# Fitting a nanobody to a Uma2 family endonuclease

How can one binder satisfy a surface where greasy side chains sit beside charged ones? This site on a Uma2 family endonuclease from Cyanophyceae mixes valines and aromatic rings with acids and an arginine, on helices bordered by a loop. Covering nonpolar atoms is generally favorable, but polar groups stripped of water need new partners.

Target sequence: MTPLPEHEVAKIFIADFIKILLEELSIDFWPLGSTTFKNKAMWQGIEPDDCFYIQNEAAVRQKDRLDLATDPPPDLALEVDVTSPTNREIYEGLKVPELWQFNRGKLTIYLLQDNGKYVESTQSAIFPNLPVVDVIPVYLERAKIEGRNQTMRAFRAWVSSETGFLA

Starting nanobody: QVQLQESGGGLVQAGGSLRLSCAASGITSSINFMAWYRQTPGKQRERIAIIFSDGAPLYVDSVKGRFTISRDDAKNTMYLQMNSLIPEDTAVYYCNLINVVSGRSQKFWGRGTQVTVSS

The predicted pose of the binder on its target:
């Protein structure tokens, strides 16, 4: 599928919003973008639009190559314009704890449960005290009007203000 | 407890103007986001305008150039100036805000105000 400019803007800007959240909350991470993840035992592979390592950040940042037979999955994966149940099942099999899907202006978060299945959530487990499901889509709309740099500065200022109340 | 009260709705002829207000009470921290939604019978509420905490506005295409959202943070009040009204603007208009209360984000809604635009 040839990506549309709208898809690329959403993918890149949502990933930038995620990076700002992690930075302002002082959460270490390692971004791996569209790295292809394969699970050979399941004969499955997937390439997210973006992904982030958090709990195993230090271990994976030292590796030139990843193999999920021996390496952990990312903590967070992002899919834009793809809502296929088949893709969610692949992420379940890879044991990715949190999946973000963005489609037609709506952000949906799936959290992996102990039974190995996703449940839709109105809250992020990584960012539980911030209304990311509601806020990220409107900041993406704002970016299309005000441009990237002004919007990212406004988003960072907002996150910093909110984390000051939460601290 | 946060409460939202809309006012300024009513009946107006096409081409006319109305100004809606939304007063928020019970606010214990700064208001993060305020928005206007509207709903016609049988349809879902749709957001038509939002104003960010820094005063930046956004509009849906159907109201751009005709509606202006603004806020007065000293009064915890949001406004919607509606000009060049058309019958398709007939709806119940709802005020919405998102705010952080006790470390959690919460959405609040007003009871709505009817706007009727006659041809």
């Amino acid at each position: 599928m040839t990506p549309l400019p709208e898809h690329e803007v959403a993918k890149i800007f949502i990933a930038d919003f995620i990076k700002i959240l992690l930075e302002e909350l002082s959460i270490d991470f390692w971004p791996l973008g569209s790295t292809t993840f394969k699970n050979k035992a399941m004969w499955q592979g997937i390439e997210p639009d973006d992904c982030f390592y958090i709990q195993n950040e230090a271990a994976v940042r030292q590796k030139d190559r990843l193999d999920l037979a021996t390496d952990p999955p990312p903590d967070l994966a992002l899919e834009v314009d793809v809502t296929s149940p088949t893709n969610r099942e692949i992420y379940e099999g890879l044991k990715v704890p949190e999946l973000w899907q963005f489609n037609r202006g709506k952000l949906t978060i799936y959290l992996l449960q102990d039974n190995g299945k996703y449940v839709e959530s109105t809250q992020s487990a990584i960012f539980p005290n911030l209304p990311v499901v509601d806020v990220i889509p409107v900041y993406l709309e704002r970016a299309k009007i005000e441009g990237r740099n002004q919007t990212m500065r406004a988003f960072r200022a907002w996150v910093s203000s909110e984390t000051g109340f939460l601290a | 407890q946060v409460q939202l009260q809309e006012s300024g709705g009513g009946l107006v002829q096409a081409g006319g103007s109305l100004r809606l207000s939304c007063a928020a009470s019970g606010i214990t921290s700064s208001i993060n986001f305020m928005a206007w939604y509207r709903q016609t019978p049988g349809k879902q509420r749709e957001r038509i305008a939002i104003i960010f905490s820094d005063g930046a506005p956004l509009y849906v295409d159907s109201v751009k150039g005709r509606f202006t959202i603004s806020r007065d943070d000293a009064k915890n009040t949001m406004y919607l100036q509606m000009n060049s009204l058309i019958p398709e603007d007939t709806a119940v208009y709802y005020c919405n805000l998102i705010n952080v209360v006790s470390g959690r984000s919460q959405k609040f809604w007003g009871r709505g105000t009817q706007v009727t635009v006659s041809s």

All structures and binding outcomes here are computed predictions, and none comes from experiment. Numbering runs sequentially along each chain, without an antibody scheme.

At the start, binder Phe33, Ile50, Phe52 and Leu58 lie against the target's helices. Binder Arg47, Asp54 and Lys107 form salt bridges with target Glu141, Arg142 and Asp134, respectively. Every replacement falls in one of the nanobody's binding loops (CDR1, CDR2 or CDR3), and each mutant is compared with its parent, the best design so far.

## Ile31 to Asn and Arg104 to Lys

Problem: Neither Ile31 in CDR1 nor Arg104 in CDR3 touches the target consistently. With Asn and Lys in their places, would the complex be more or less stable?

Solution: More stable, by prediction, and this mutant becomes the parent. Asn31 hydrogen-bonds to target Ser161 and Glu162, while Lys104 only grazes target Asn129. The new bonds are the likelier cause, though the two replacements are not separated.

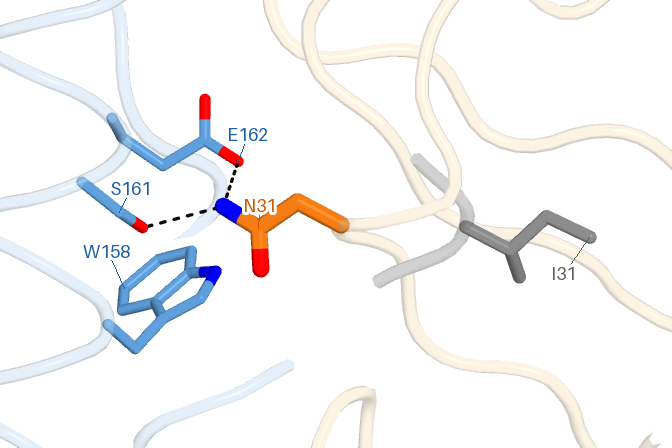
Ile31 to Asn near target Trp158, Ser161 and Glu162, with the old side chain gray, the new one orange and target residues blue. Throughout, dashed lines are the polar contacts of just the one model drawn; some don't hold up in repeat predictions, and the text doesn't count them.

## Phe52 to Arg

Problem: Phe52 in CDR2 rests on target Val138, Tyr139 and Arg142. Is the nanobody a worse binder than its parent with Arg here?

Solution: Yes, it is predicted to bind far worse. No reliable pose emerges. Plausibly, a positive charge is unwelcome on a largely nonpolar patch beside target Arg142.

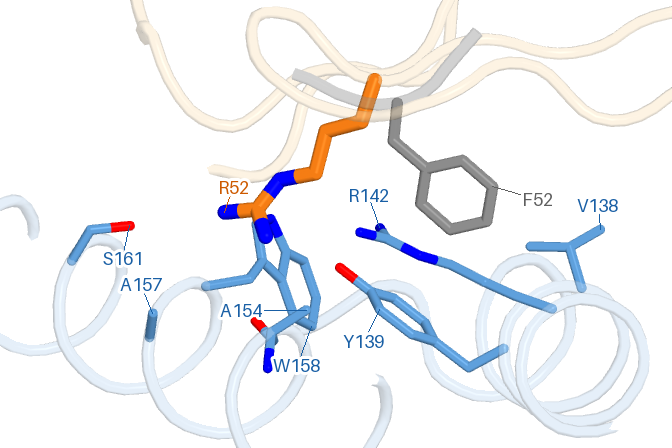
Phe52 to Arg, laid onto the parent's pose, near target Val138, Tyr139 and Arg142.

## Phe52 to Tyr

Problem: Tyr adds a hydroxyl to that same ring against target Val138, Tyr139 and Arg142. Does binding get worse or better?

Solution: Much worse, the prediction says. Tyr52 keeps those neighbors and hydrogen-bonds to the backbone of target Val138, while binder Ile98 leaves target Asp134. The contacts do not explain so large a loss, though burying the hydroxyl may cost more than its bond repays.

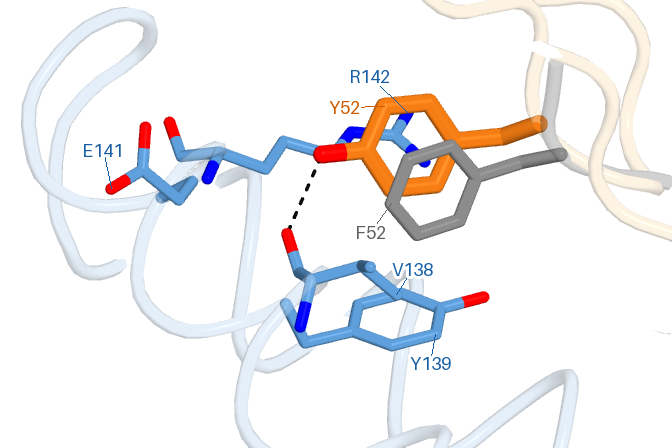
Phe52 to Tyr among target Val138, Tyr139, Glu141 and Arg142.

## Phe33 to Tyr and Gly103 to Arg

Problem: Phe33 in CDR1 nestles against target Val135, Tyr139 and Trp158, and Gly103 in CDR3 skims target Pro128, Asn129 and Leu166. Would Tyr33 and Arg103 make the complex more or less stable?

Solution: Far less stable, as modelled, with no dependable binding arrangement. The hydroxyl may suit the nonpolar patch poorly, or Arg may crowd the target's loop. Either could be responsible.

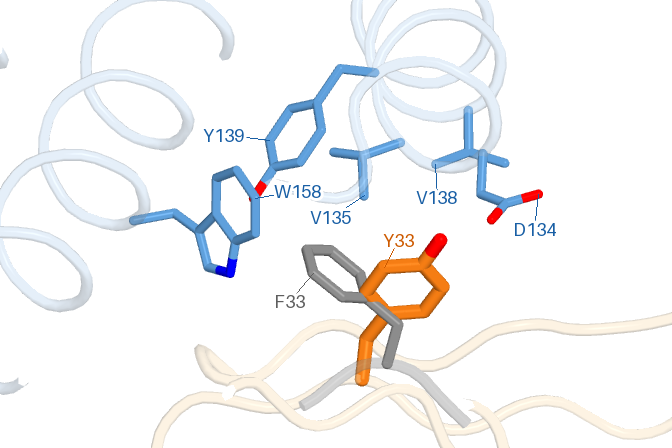
Phe33 to Tyr near target Val135, Tyr139 and Trp158.

## Asn31 to Ile and Lys107 to Tyr

Problem: Asn31 bonds to target Ser161 and Glu162, and Lys107 in CDR3 pairs with target Asp134. Does the nanobody bind worse with Ile31 and Tyr107?

Solution: Yes, predicted binding is far worse. Ile31 merely brushes the target. Tyr107 hydrogen-bonds to Asp134 but cannot form a salt bridge. Binder Ile98 and Val100 also lose contacts, although the Gly103 backbone gains a bond to target Gln123. Giving up polar pairings at both positions probably contributes.

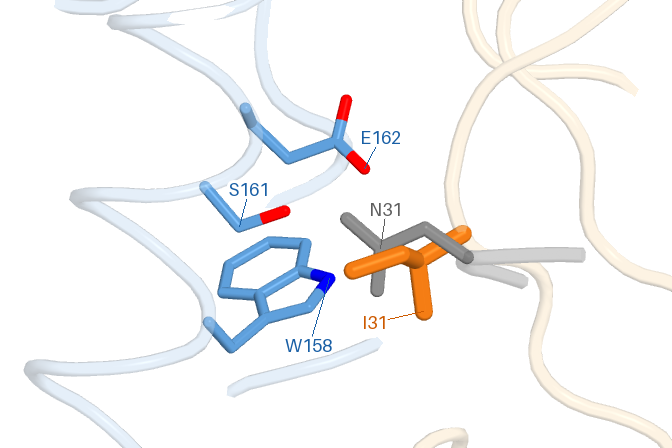
Asn31 to Ile beside target Trp158, Ser161 and Glu162.

## Asn31 to Lys

Problem: Does binding get worse or better when Lys takes over from Asn31, the partner of target Ser161 and Glu162?

Solution: Most likely neither: the prediction is about level, and the parent stays. Lys31 hydrogen-bonds to target Ser161 and to the backbone of Trp158 and Ser161, and lies along Trp158 and Thr163. These gains may offset the contacts that binder positions 31 and 100 lose with target Glu162.

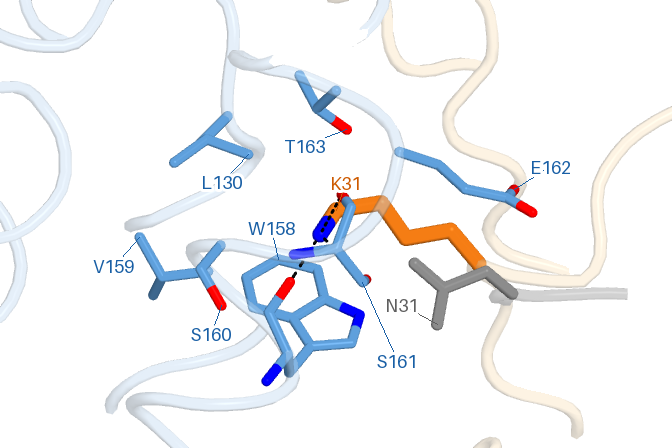
Asn31 to Lys near target Trp158, Ser161, Glu162 and Thr163.

## Phe33 to Val

Problem: The Phe33 ring reaches target Val135, Tyr139 and Trp158. With Val instead, would the complex be more or less stable?

Solution: Less stable, by prediction. Val33 makes no lasting contact with the target, which suggests that this position needs reach as well as nonpolar character.

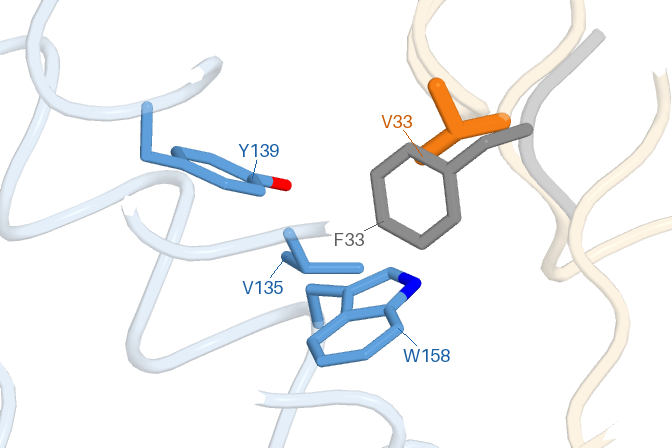
Phe33 to Val with target Val135, Tyr139 and Trp158.

## Leu58 to Ser

Problem: Leu58 in CDR2 leans on target Glu141, Arg142 and Ile145. Is the Ser mutant a worse binder than the parent?

Solution: Yes, it is expected to bind far worse. Ser58 hydrogen-bonds to target Glu146, and the pose shifts. New bonds form elsewhere, but binder Asn31 loses target Ser161, and binder Ile98 loses target Pro131 and Asp134. Leucine probably helps seat the nanobody by covering Ile145 and the carbon stems of its charged neighbors.

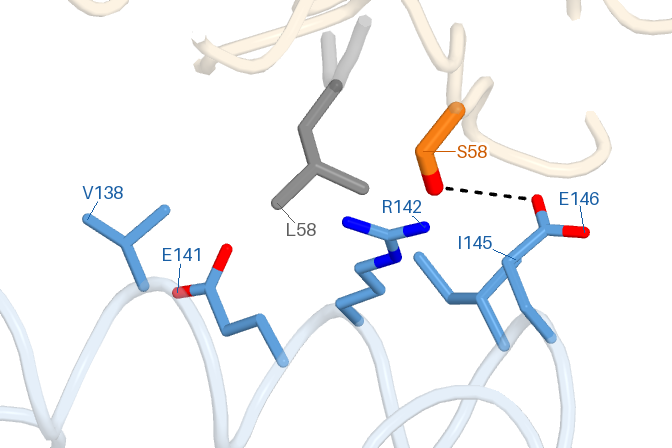
Leu58 to Ser near target Glu141, Arg142, Ile145 and Glu146.

## Leu58 to Phe and Gly103 to Thr

Problem: Leu58 covers target Glu141, Arg142 and Ile145, while Gly103 lightly meets the loop around target Asn129. Do Phe58 and Thr103 make binding worse or better?

Solution: Much worse in the prediction, which finds no trustworthy pose. A rigid ring may not fit leucine's space, or CDR3 may need glycine's backbone freedom. The pair leaves this open.

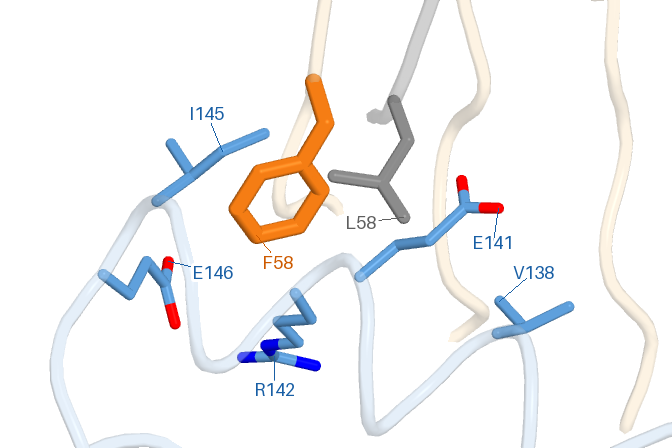
Leu58 to Phe near target Glu141, Arg142 and Ile145.

## Ser53 to Lys and Val100 to Trp

Problem: Ser53 in CDR2 just reaches target Trp158, and Val100 in CDR3 sits against target Pro131 and Glu162. Would Lys53 and Trp100 leave the complex more or less stable?

Solution: Less stable, as computed. Lys53 finds no steady partner. Trp100 meets target Pro131 and Trp158 and hydrogen-bonds to Glu162. Despite further gains, binder Phe33 loses target Trp158, and binder Asn31 and Ile98 also lose contacts. The bulky indole may be displacing useful neighbors, though Lys53 could share the blame.

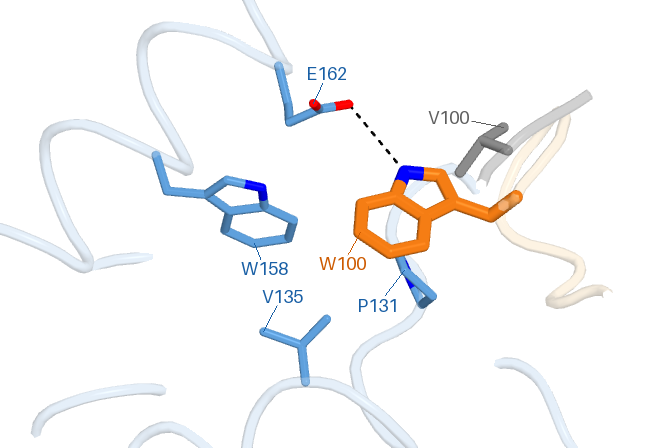
Val100 to Trp, with the parent laid onto the new pose, near target Pro131, Trp158 and Glu162.

## Asn99 to Phe and Ser105 to Pro

Problem: In CDR3, Asn99 has no regular target contact and Ser105 touches target Pro131. Does the nanobody bind worse with Phe99 and Pro105?

Solution: No, it is predicted to bind better, and both replacements carry forward. Pro105 spreads across target Gln123, Asn129, Leu130 and Pro131, and the binder's Gly103 backbone gains a hydrogen bond to Asn129. Proline may stiffen CDR3 in a fitting shape. Phe99 makes no steady contact, but could help indirectly.

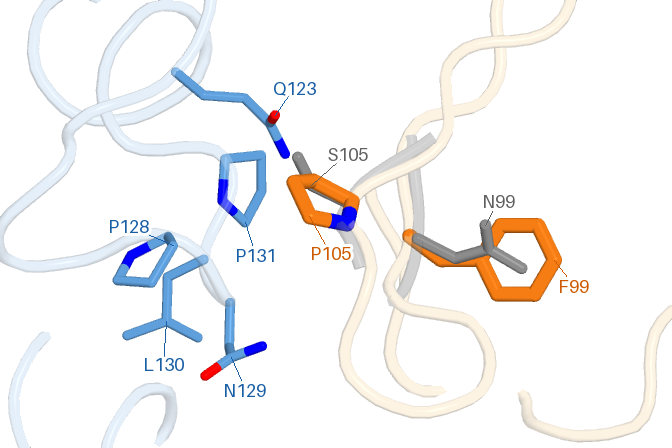
Ser105 to Pro and Asn99 to Phe, with target Gln123, Asn129, Leu130 and Pro131.

## Ser53 to Pro

Problem: Ser53 makes only glancing contact with target Trp158. Does binding get worse or better with Pro?

Solution: Better, according to the prediction, and this mutant becomes the parent. Pro53 settles against Trp158, probably because its nonpolar ring suits an aromatic surface. Binder Arg47 and Val100 gain contact with target Val138 and Pro131, respectively, while Pro105 lets go of target Gln123.

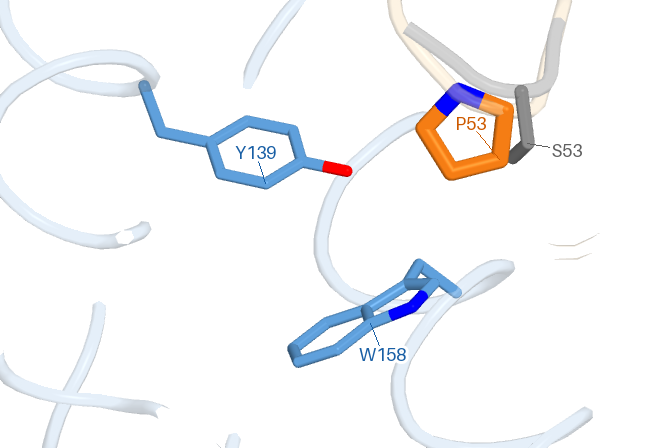
Ser53 to Pro beside target Tyr139 and Trp158.

## Phe52 to His and Leu58 to Met

Problem: Phe52 and Leu58 together cover the target helix from Val138 to Ile145. With His52 and Met58, would the complex be more or less stable?

Solution: Less stable, as modelled. Both keep the old neighbors, His52 adds a hydrogen bond to target Arg142, and Met58 reaches target Val138 as binder Arg47 loses it. The contacts offer no clear explanation, but histidine's polarity or methionine's flexibility may carry a cost.

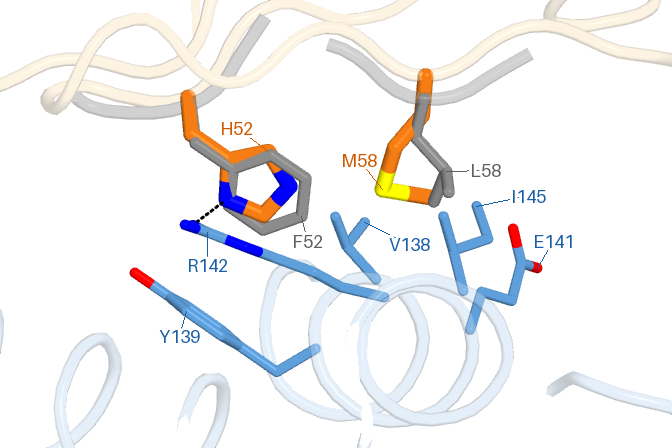
Leu58 to Met and Phe52 to His along target Val138, Tyr139, Arg142 and Ile145.

## Leu58 to Arg and Gly103 to Leu

Problem: Leu58 lies on target Glu141, Arg142 and Ile145, and the Gly103 backbone bonds to target Asn129. Is a mutant with Arg58 and Leu103 a worse binder than the parent?

Solution: Yes, its predicted binding is worse. Arg58 forms a salt bridge with target Glu146 but comes close to the positive Arg142. Leu103 touches Asn129 without the hydrogen bond. Repulsion, the missing bond or both may outweigh the new bridge.

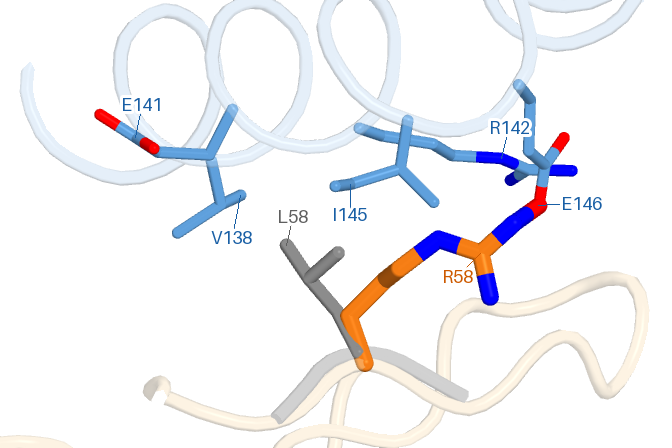
Leu58 to Arg near target Arg142, Ile145 and Glu146.

## Phe33 to Ile and Pro53 to Arg

Problem: Phe33 and Pro53 both press on target Trp158, and Phe33 also meets Val135 and Tyr139. Do Ile33 and Arg53 make binding worse or better?

Solution: Much worse, by prediction. Ile33 keeps only Val135, Arg53 has no consistent partner, and binder Arg47 and Gly103 lose contacts too. Withdrawing both rings from Trp158 is a likely cause.

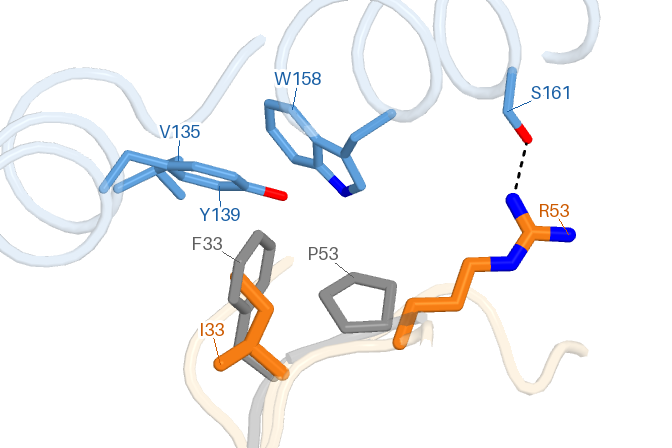
Phe33 to Ile and Pro53 to Arg, with target Val135, Tyr139 and Trp158.

## Phe33 to Lys and Gly103 to Ala

Problem: Phe33 occupies the patch formed by target Val135, Tyr139 and Trp158, while Gly103 bonds to target Asn129. Would Lys33 and Ala103 make the complex more or less stable?

Solution: Far less stable, as computed, and the nanobody cannot be placed with confidence. A charge on that nonpolar patch is the likelier culprit, although Ala103 may contribute.

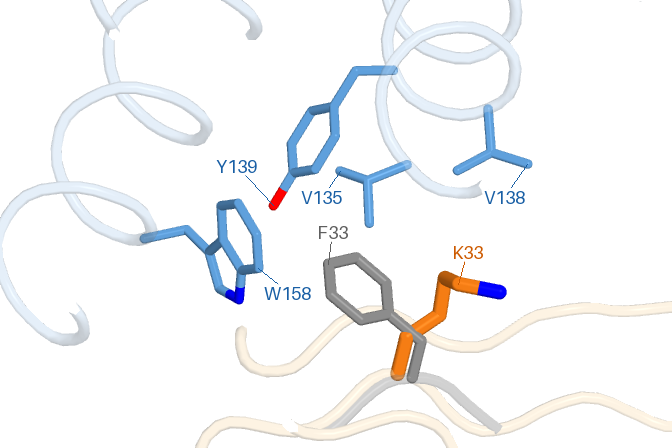
Phe33 to Lys near target Val135, Val138, Tyr139 and Trp158.

## Asn31 to Glu and Pro105 to Leu

Problem: Asn31 bonds to target Ser161 and Glu162, and Pro105 lines target Asn129, Leu130 and Pro131. Does the nanobody bind worse with Glu31 and Leu105?

Solution: Yes, it is predicted to bind far worse. Glu31 touches Ser161 without the hydrogen bonds, and Leu105 retains only Pro131. Binder Leu58, Val100 and Lys107 lose some packing. An acid near Glu162 and a looser CDR3 could both be at work.

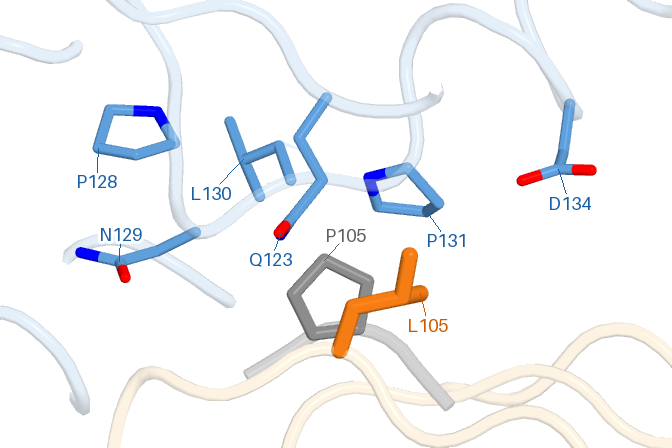
Pro105 to Leu beside target Asn129, Leu130 and Pro131.

## The resulting design

The best design combines Ile31 to Asn, Ser53 to Pro, Asn99 to Phe, Arg104 to Lys and Ser105 to Pro. It is predicted to bind far better than the starting nanobody, with a confidently modelled interface.

Final sequence: QVQLQESGGGLVQAGGSLRLSCAASGITSSNNFMAWYRQTPGKQRERIAIIFPDGAPLYVDSVKGRFTISRDDAKNTMYLQMNSLIPEDTAVYYCNLIFVVSGKPQKFWGRGTQVTVSS

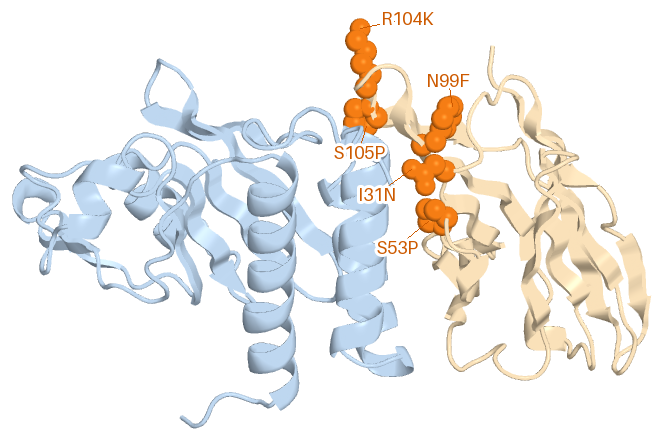
The whole final complex, with the target pale blue, the binder pale orange and side chains that differ from the start as orange spheres.

## What this target wants from a binder

The predictions favor a nonpolar core on the target's helices: binder Phe33 against Val135, Tyr139 and Trp158, binder Phe52 against Val138, Tyr139 and Arg142, and binder Leu58 beside Ile145. Pro53 extends this core at target Trp158 and is the only gain traced to a single replacement. Along the target's loop, the favored arrangement is Pro105 with a compact Val100, plus Gly103 bonding through its backbone.

Around the core, the predictions favor a hydrogen-bond donor at binder position 31, where Asn and Lys fare about equally. The best design also keeps the salt bridges made by binder Arg47, Asp54 and Lys107.

They disfavor shrinking Phe33 or Leu58 and adding a charge or hydroxyl at position 52. Paired replacements suggest, less firmly, avoiding polar groups at 33, an acid at 31, Phe or Arg at 58, and extra bulk at 100 or 103. A new hydrogen bond or salt bridge is not expected to make up for disturbing the core.